# Mutating a nanobody against a MarR family regulator

The nanobody covers a patch of helices and a short strand on a MarR family winged helix-turn-helix transcriptional regulator from an unclassified Phenylobacterium. Small and hydrophobic side chains lie in the middle of this surface, with charged ones around them. All structures here are computed, and every statement about binding comes from a prediction rather than a measurement.

Target sequence: MSKPQHRIVMSSESLSKLIAATHRAHDALVSADDKLLSDIGLSHARARLLATLANEGVPRTVSQLARVLGVARQGVQRLADDLAAAGFIVFEENPGHARARLASLTEVGKRAHAEAEKRHHAWAERLSAGLSSTMLEIGDGLMTLLHRRAHSEDKS

Starting nanobody: QVQLQESGGGLVQAGGSLRLSCAASGSISSIGAMGWYRQAPGKLRELVAAILRSGYTMYADSVKGRFTISRDNAKNTVYLQMNSLKAEDTAVYYCNAIIKARKDYRDYWGQGTQVTVSS

Predicted starting complex, target first:
């Protein structure tokens, strides 16, 4: 009798499993991020918006932020209202555009963003235990390729 | 229509203590963060301490361990307990709150209260 053969798996079947695993990993990472940041009035989504505004360096409208984030304006408005209620942003008059208020970052908001970055760094250090640079580079390459191919399918 | 009223400033010897209070009043729909800023002559206004609606606190590095911020949500009031005061703490202290009075959250500021620390 020959030695047991390794199972041969179709590349499309392996890709389907990877896609499913990617969705599960995303959901788990978002849930963990929500817990990590909850005491400072942030969630994954709120921190992402806060970081986007911090990186812009100037006040922005909700429409401008939605464009940067690639998501619906209404969802960004809700997140902006949440950030404002936490004290991380305020709305200012927009010269020449009375209906399109500018969101600007408060000093408290800058510090909340910095705290979130600090926690994210510590979290990444904890998650990296037992993972080699080689594993991480391969994973990054695969996710980058999948993102690019999925984007190309969306274009006709 | 929203007012912030500060109290508790004054003259104190180095090493002494002061307690600042700031009450928000008027037509208030919601209050987010409350806090204290200070401005010394010739300097920019800087954040001293803030307290979020959640109770999370933030402090300037220069005051950590010496100052304690707290809030009483029932009274819409924020407090700053300032211990081990130094000459470098001499400034006008301003209460700040992020308040939704009508449609949008905006900054509201007190008139300022002088804190002077003598050697």

Residues are numbered sequentially along each chain, not by an antibody scheme. Each candidate is built on and compared with the template, the best design so far. Mutations are always in the binder.

## Candidate 1: D104->E

In CDR3, D104 rests against target F91 and forms a salt bridge with target R101. With glutamate there, predicted affinity is lower. E104 keeps the bridge and lies along R101 but leaves F91, suggesting that the extra methylene spoils the fit against the ring.

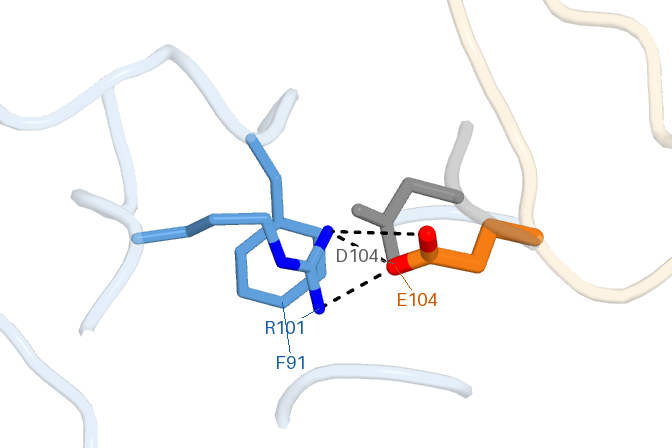
D104->E beside target F91 and R101, with the old side chain gray, the new one orange and target residues blue. Here and below, any dashes link polar atoms that lie close in one sampled model; the description keeps to bonds found in a majority of the models.

## Candidate 2: L52->S

L52, in CDR2, sits against the target's hydrophobic I40 and F88. Predicted affinity drops. Serine loses both contacts and only grazes target A86, probably being too small and polar for this spot.

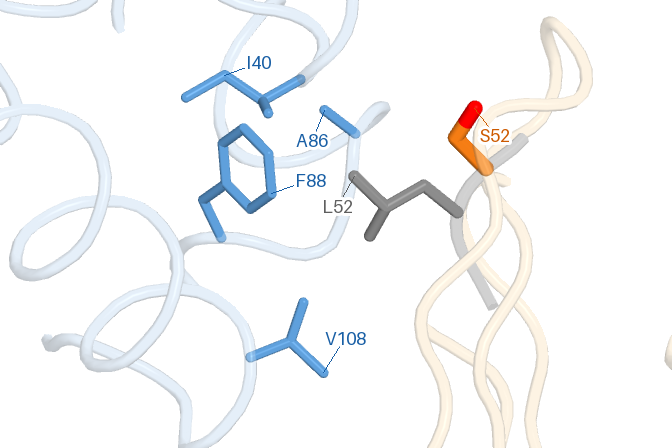
L52->S with target I40, A86, F88 and V108.

## Candidate 3: S54->A

S54, also in CDR2, makes only glancing contact with target D39. Removing its hydroxyl gives lower predicted affinity. Alanine has no consistent partner, and binder L52 slips off target I40. The hydroxyl may matter more than its faint contact suggests.

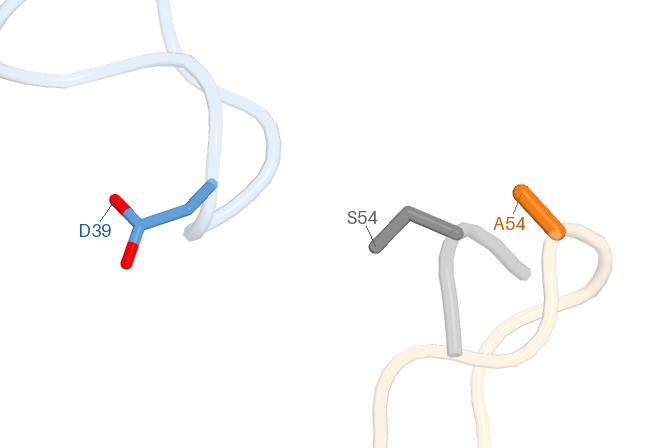
S54->A near target D39.

## Candidate 4: D104->S

Serine replaces the aspartate that touches target F91 and pairs with R101. Predicted affinity is essentially unchanged, and the template stays. S104 keeps F91 and hydrogen-bonds to R101, though binder L52 again loses I40. A short polar side chain apparently suffices here, even without a charge.

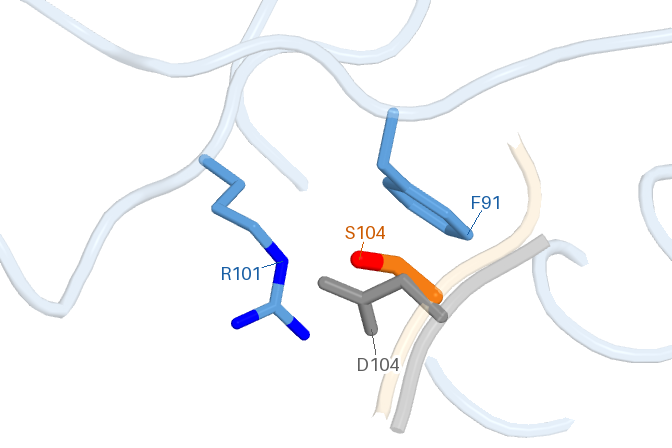
D104->S with target F91 and R101.

## Candidate 5: Y56->K

The CDR2 residue Y56 lies across target D39 and I40. Lysine leaves predicted affinity far lower, and the complex cannot be modelled reliably. Although lysine could in principle pair with D39, it likely cannot replace the broad face of the ring.

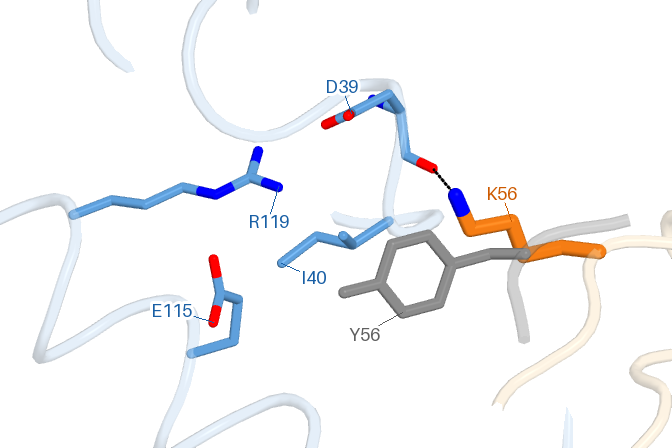
Y56->K among target D39, I40, E115 and R119.

## Candidate 6: L52->V + R102->G

L52 contacts target I40 and F88, while R102 in CDR3 has no lasting partner. Predicted affinity is higher, and this pair becomes the template. V52 retains F88, G102 makes no stable contact, and binder Y59 loses its backbone hydrogen bond to target R111. The contacts do not explain the gain, and neither mutation can be credited alone.

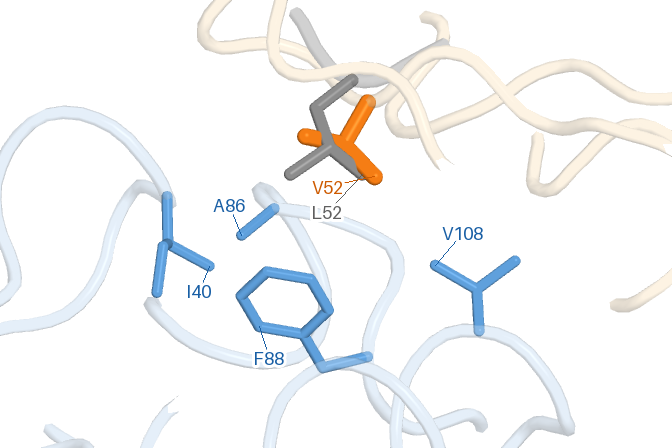
L52->V with target I40, A86, F88 and V108.

## Candidate 7: K103->R

K103 in CDR3 does not consistently reach the target. Arginine raises predicted affinity and is carried forward. R103 now lies against target R101 despite their like charges. Arginines can stack their flat guanidinium groups, so the added contact may outweigh the repulsion.

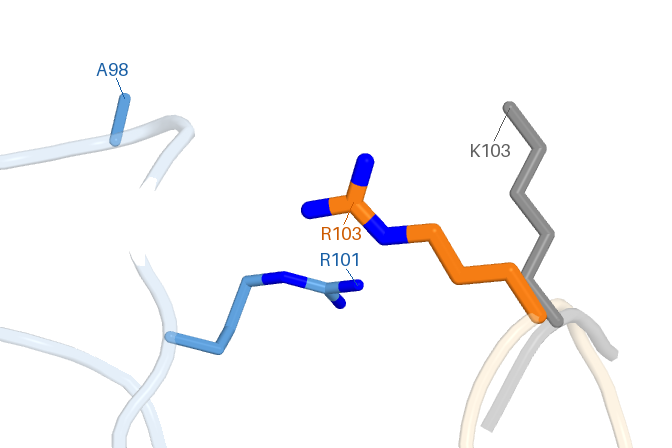
K103->R near target A98 and R101.

## Candidate 8: R53->N + T57->L + D107->E

In CDR2, R53 leans on target A85 and A86 and hydrogen-bonds to the A85 backbone, while T57 has no steady partner. In CDR3, D107 skims target V90. Together the mutations yield higher predicted affinity, and all three join the template.

N53 only brushes the two alanines, L57 finds no partner, and the binder's E107 still skims V90. With no contact gained at these positions, the cause is unclear.

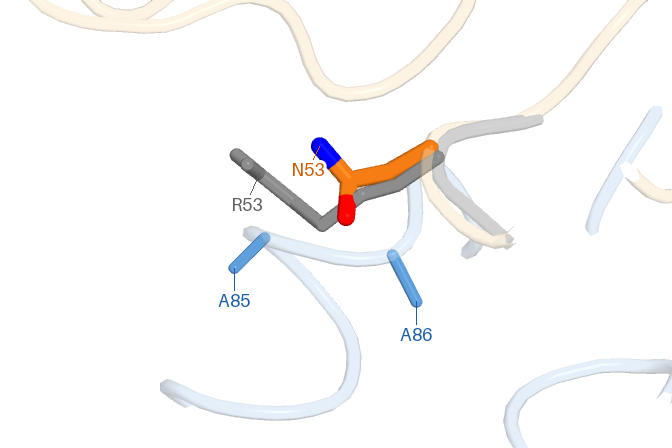
R53->N beside target A85 and A86.

## Candidate 9: G32->L

G32 in CDR1 is in light contact with target A84, A85, A86 and G87. Predicted affinity falls sharply, and no dependable binding arrangement emerges. The binder's backbone probably passes too close to this helix end to leave room for leucine.

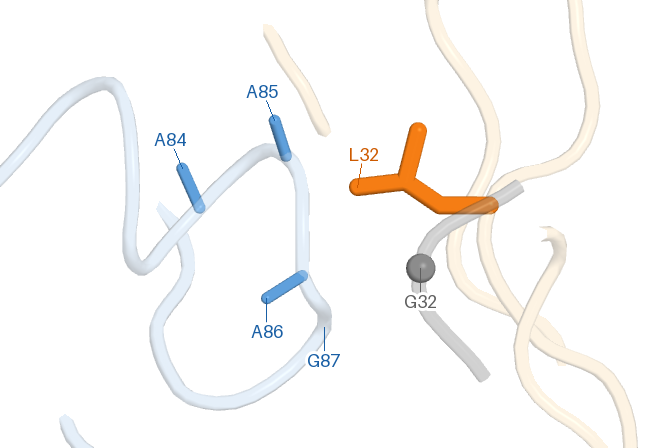
G32->L facing target A84, A85, A86 and G87.

## Candidate 10: Y105->K

Y105 in CDR3 covers target A84 and A85, and its backbone hydrogen-bonds to that of target F91. The result is much lower predicted affinity, with no trustworthy model of the complex. A flexible, charged side chain is presumably a poor cover for two alanine methyl groups.

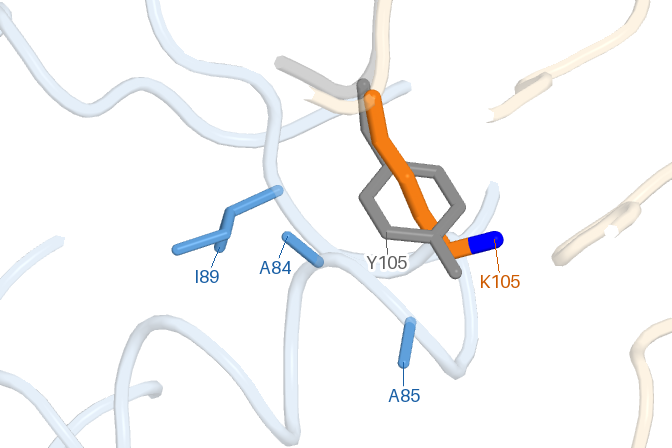
Y105->K with target A84, A85 and I89.

## Candidate 11: V52->M + N53->M

In the current template, V52 nestles against target F88 and V108, and N53 brushes A85 and A86. The two methionines make predicted affinity far lower.

M52 keeps both partners and M53 grazes A85, but their neighbors suffer. Binder S54 loses the hydrogen bonds it now makes to the backbone of target D39 and I40, and Y56 leaves D39. In CDR3, D104 settles against target R101, and R106 comes near that like charge. The longer side chains may be displacing CDR2.

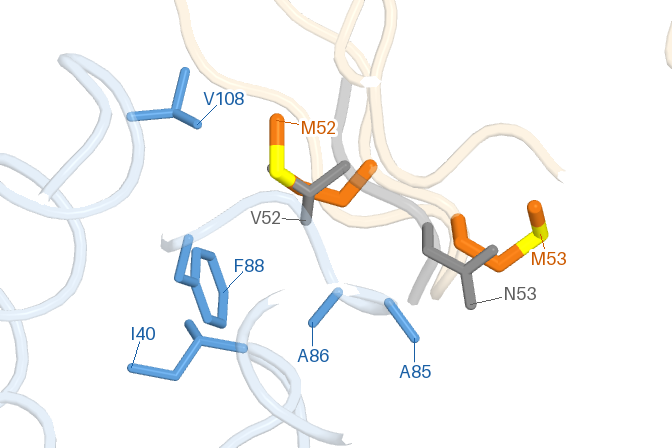
V52->M + N53->M with target I40, A85, A86, F88 and V108.

## Candidate 12: G32->L + S54->N + D104->T

G32 lies near target A84 through G87, S54 bonds to the D39 and I40 backbone, and D104 engages F91 and R101. Predicted affinity is again much lower, and the binder's placement is uncertain. G32->L does this by itself, so little can be learned about the other two mutations.

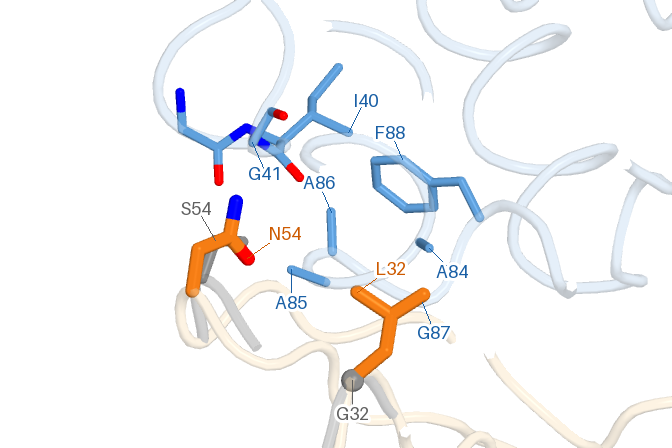
G32->L + S54->N laid onto the template's pose, with target D39 to G41 and A84 to F88.

## Candidate 13: G32->S + V52->L + R106->F

G32 faces the target's helix end, V52 touches F88 and V108, and R106 in CDR3 forms a salt bridge with target E93. This combination lowers predicted affinity steeply.

S32 hydrogen-bonds to the backbone of target A84 and A85, binder N53 also bonds to A85, and L52 keeps both partners. However, F106 gives up the bridge for faint contact with target V90, and binder S54 loses its bond to I40. These losses may outweigh the new bonds, though no single mutation can be blamed.

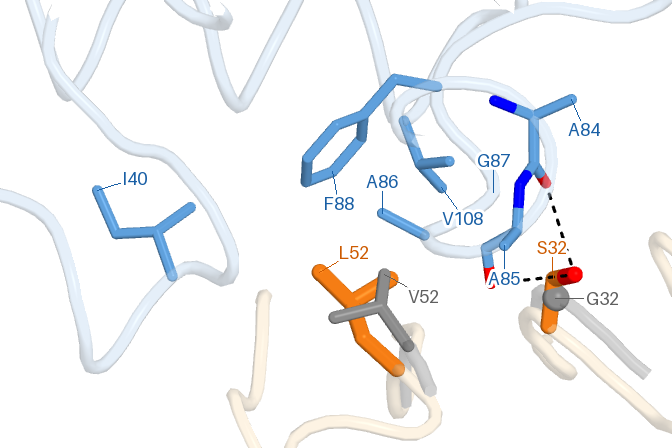
G32->S + V52->L with target I40, A84 to F88, and V108.

## Candidate 14: G32->T + Y56->K

Threonine replaces the glycine near target A84 through G87, and lysine replaces the ring over D39 and I40. Far lower predicted affinity follows, without a credible pose. Y56->K alone has the same effect on the starting design, so the threonine's role is unresolved.

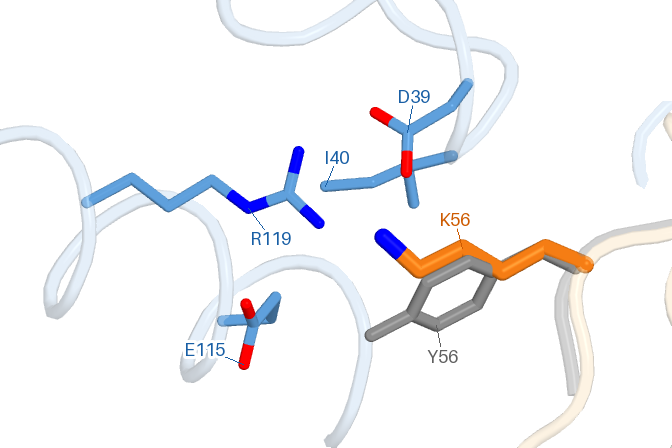
Y56->K laid onto the template's pose, with target D39, I40, E115 and R119.

## Candidate 15: D104->R + Y105->F

D104 contacts target F91 and R101, while Y105 covers A84 and A85 and bonds to the F91 backbone. Predicted affinity comes out lower.

R104 leaves F91 and puts a positive charge against R101. F105 still covers the alanines but lacks the backbone bond. Binder R106 loses its bridge to target E93, although Y59 regains its bond to R111. The pattern suggests that CDR3 shifts along the strand, with either mutation a possible cause.

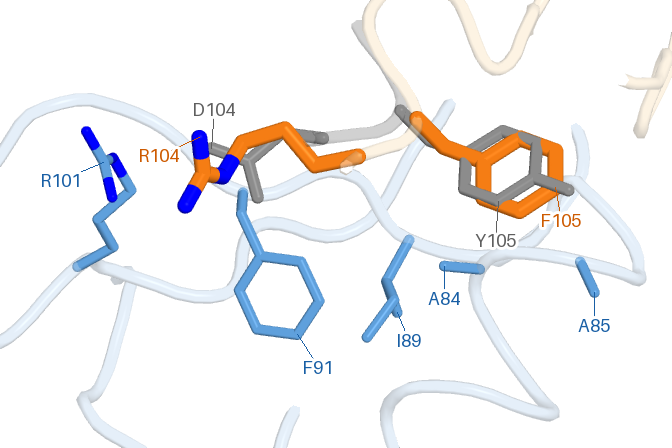
D104->R + Y105->F with target A84, A85, I89, F91 and R101.

## The resulting design

Candidate 8 is the best overall, carrying L52->V + R53->N + T57->L + R102->G + K103->R + D107->E. Its predicted affinity is far higher than the starting nanobody's, and its interface is modelled with confidence.

Final nanobody: QVQLQESGGGLVQAGGSLRLSCAASGSISSIGAMGWYRQAPGKLRELVAAIVNSGYLMYADSVKGRFTISRDNAKNTVYLQMNSLKAEDTAVYYCNAIIKAGRDYREYWGQGTQVTVSS

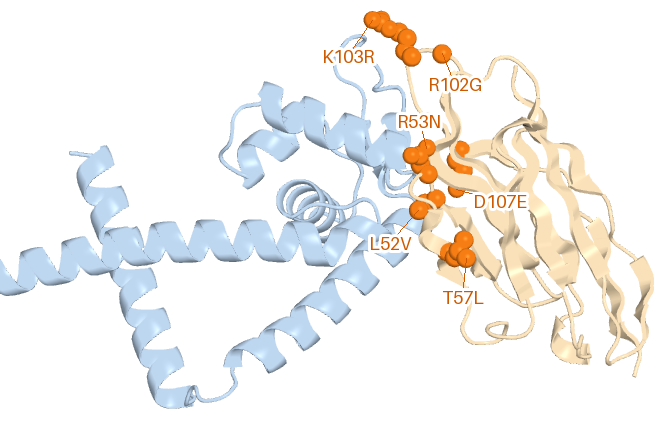
The final complex, with the target pale blue, the binder pale orange and the side chains that differ from the start as orange spheres.

## What this target wants

In CDR2, the predictions favor a compact hydrophobic residue at 52 against target F88 and V108, serine at 54 for the D39 and I40 backbone, and tyrosine at 56 over those same two residues.

In CDR3, they favor arginine at 103, a short polar residue at 104 that reaches both target F91 and R101, and tyrosine at 105 over A84 and A85. Arginine at 106 pairs with target E93, though it is never mutated alone.

Several untested positions complete the modelled interface. Binder Y37 and L47 meet target E107, with L47 also on R111. Binder M58 contacts target V108, R111 and A112, and binder I98 contacts G87, V90 and T106.

The predictions favor keeping glycine at 32, where leucine is the only replacement tried alone. They weigh against lysine at 56 or 105, serine at 52, alanine at 54, paired methionines at 52 and 53, and long side chains at 104.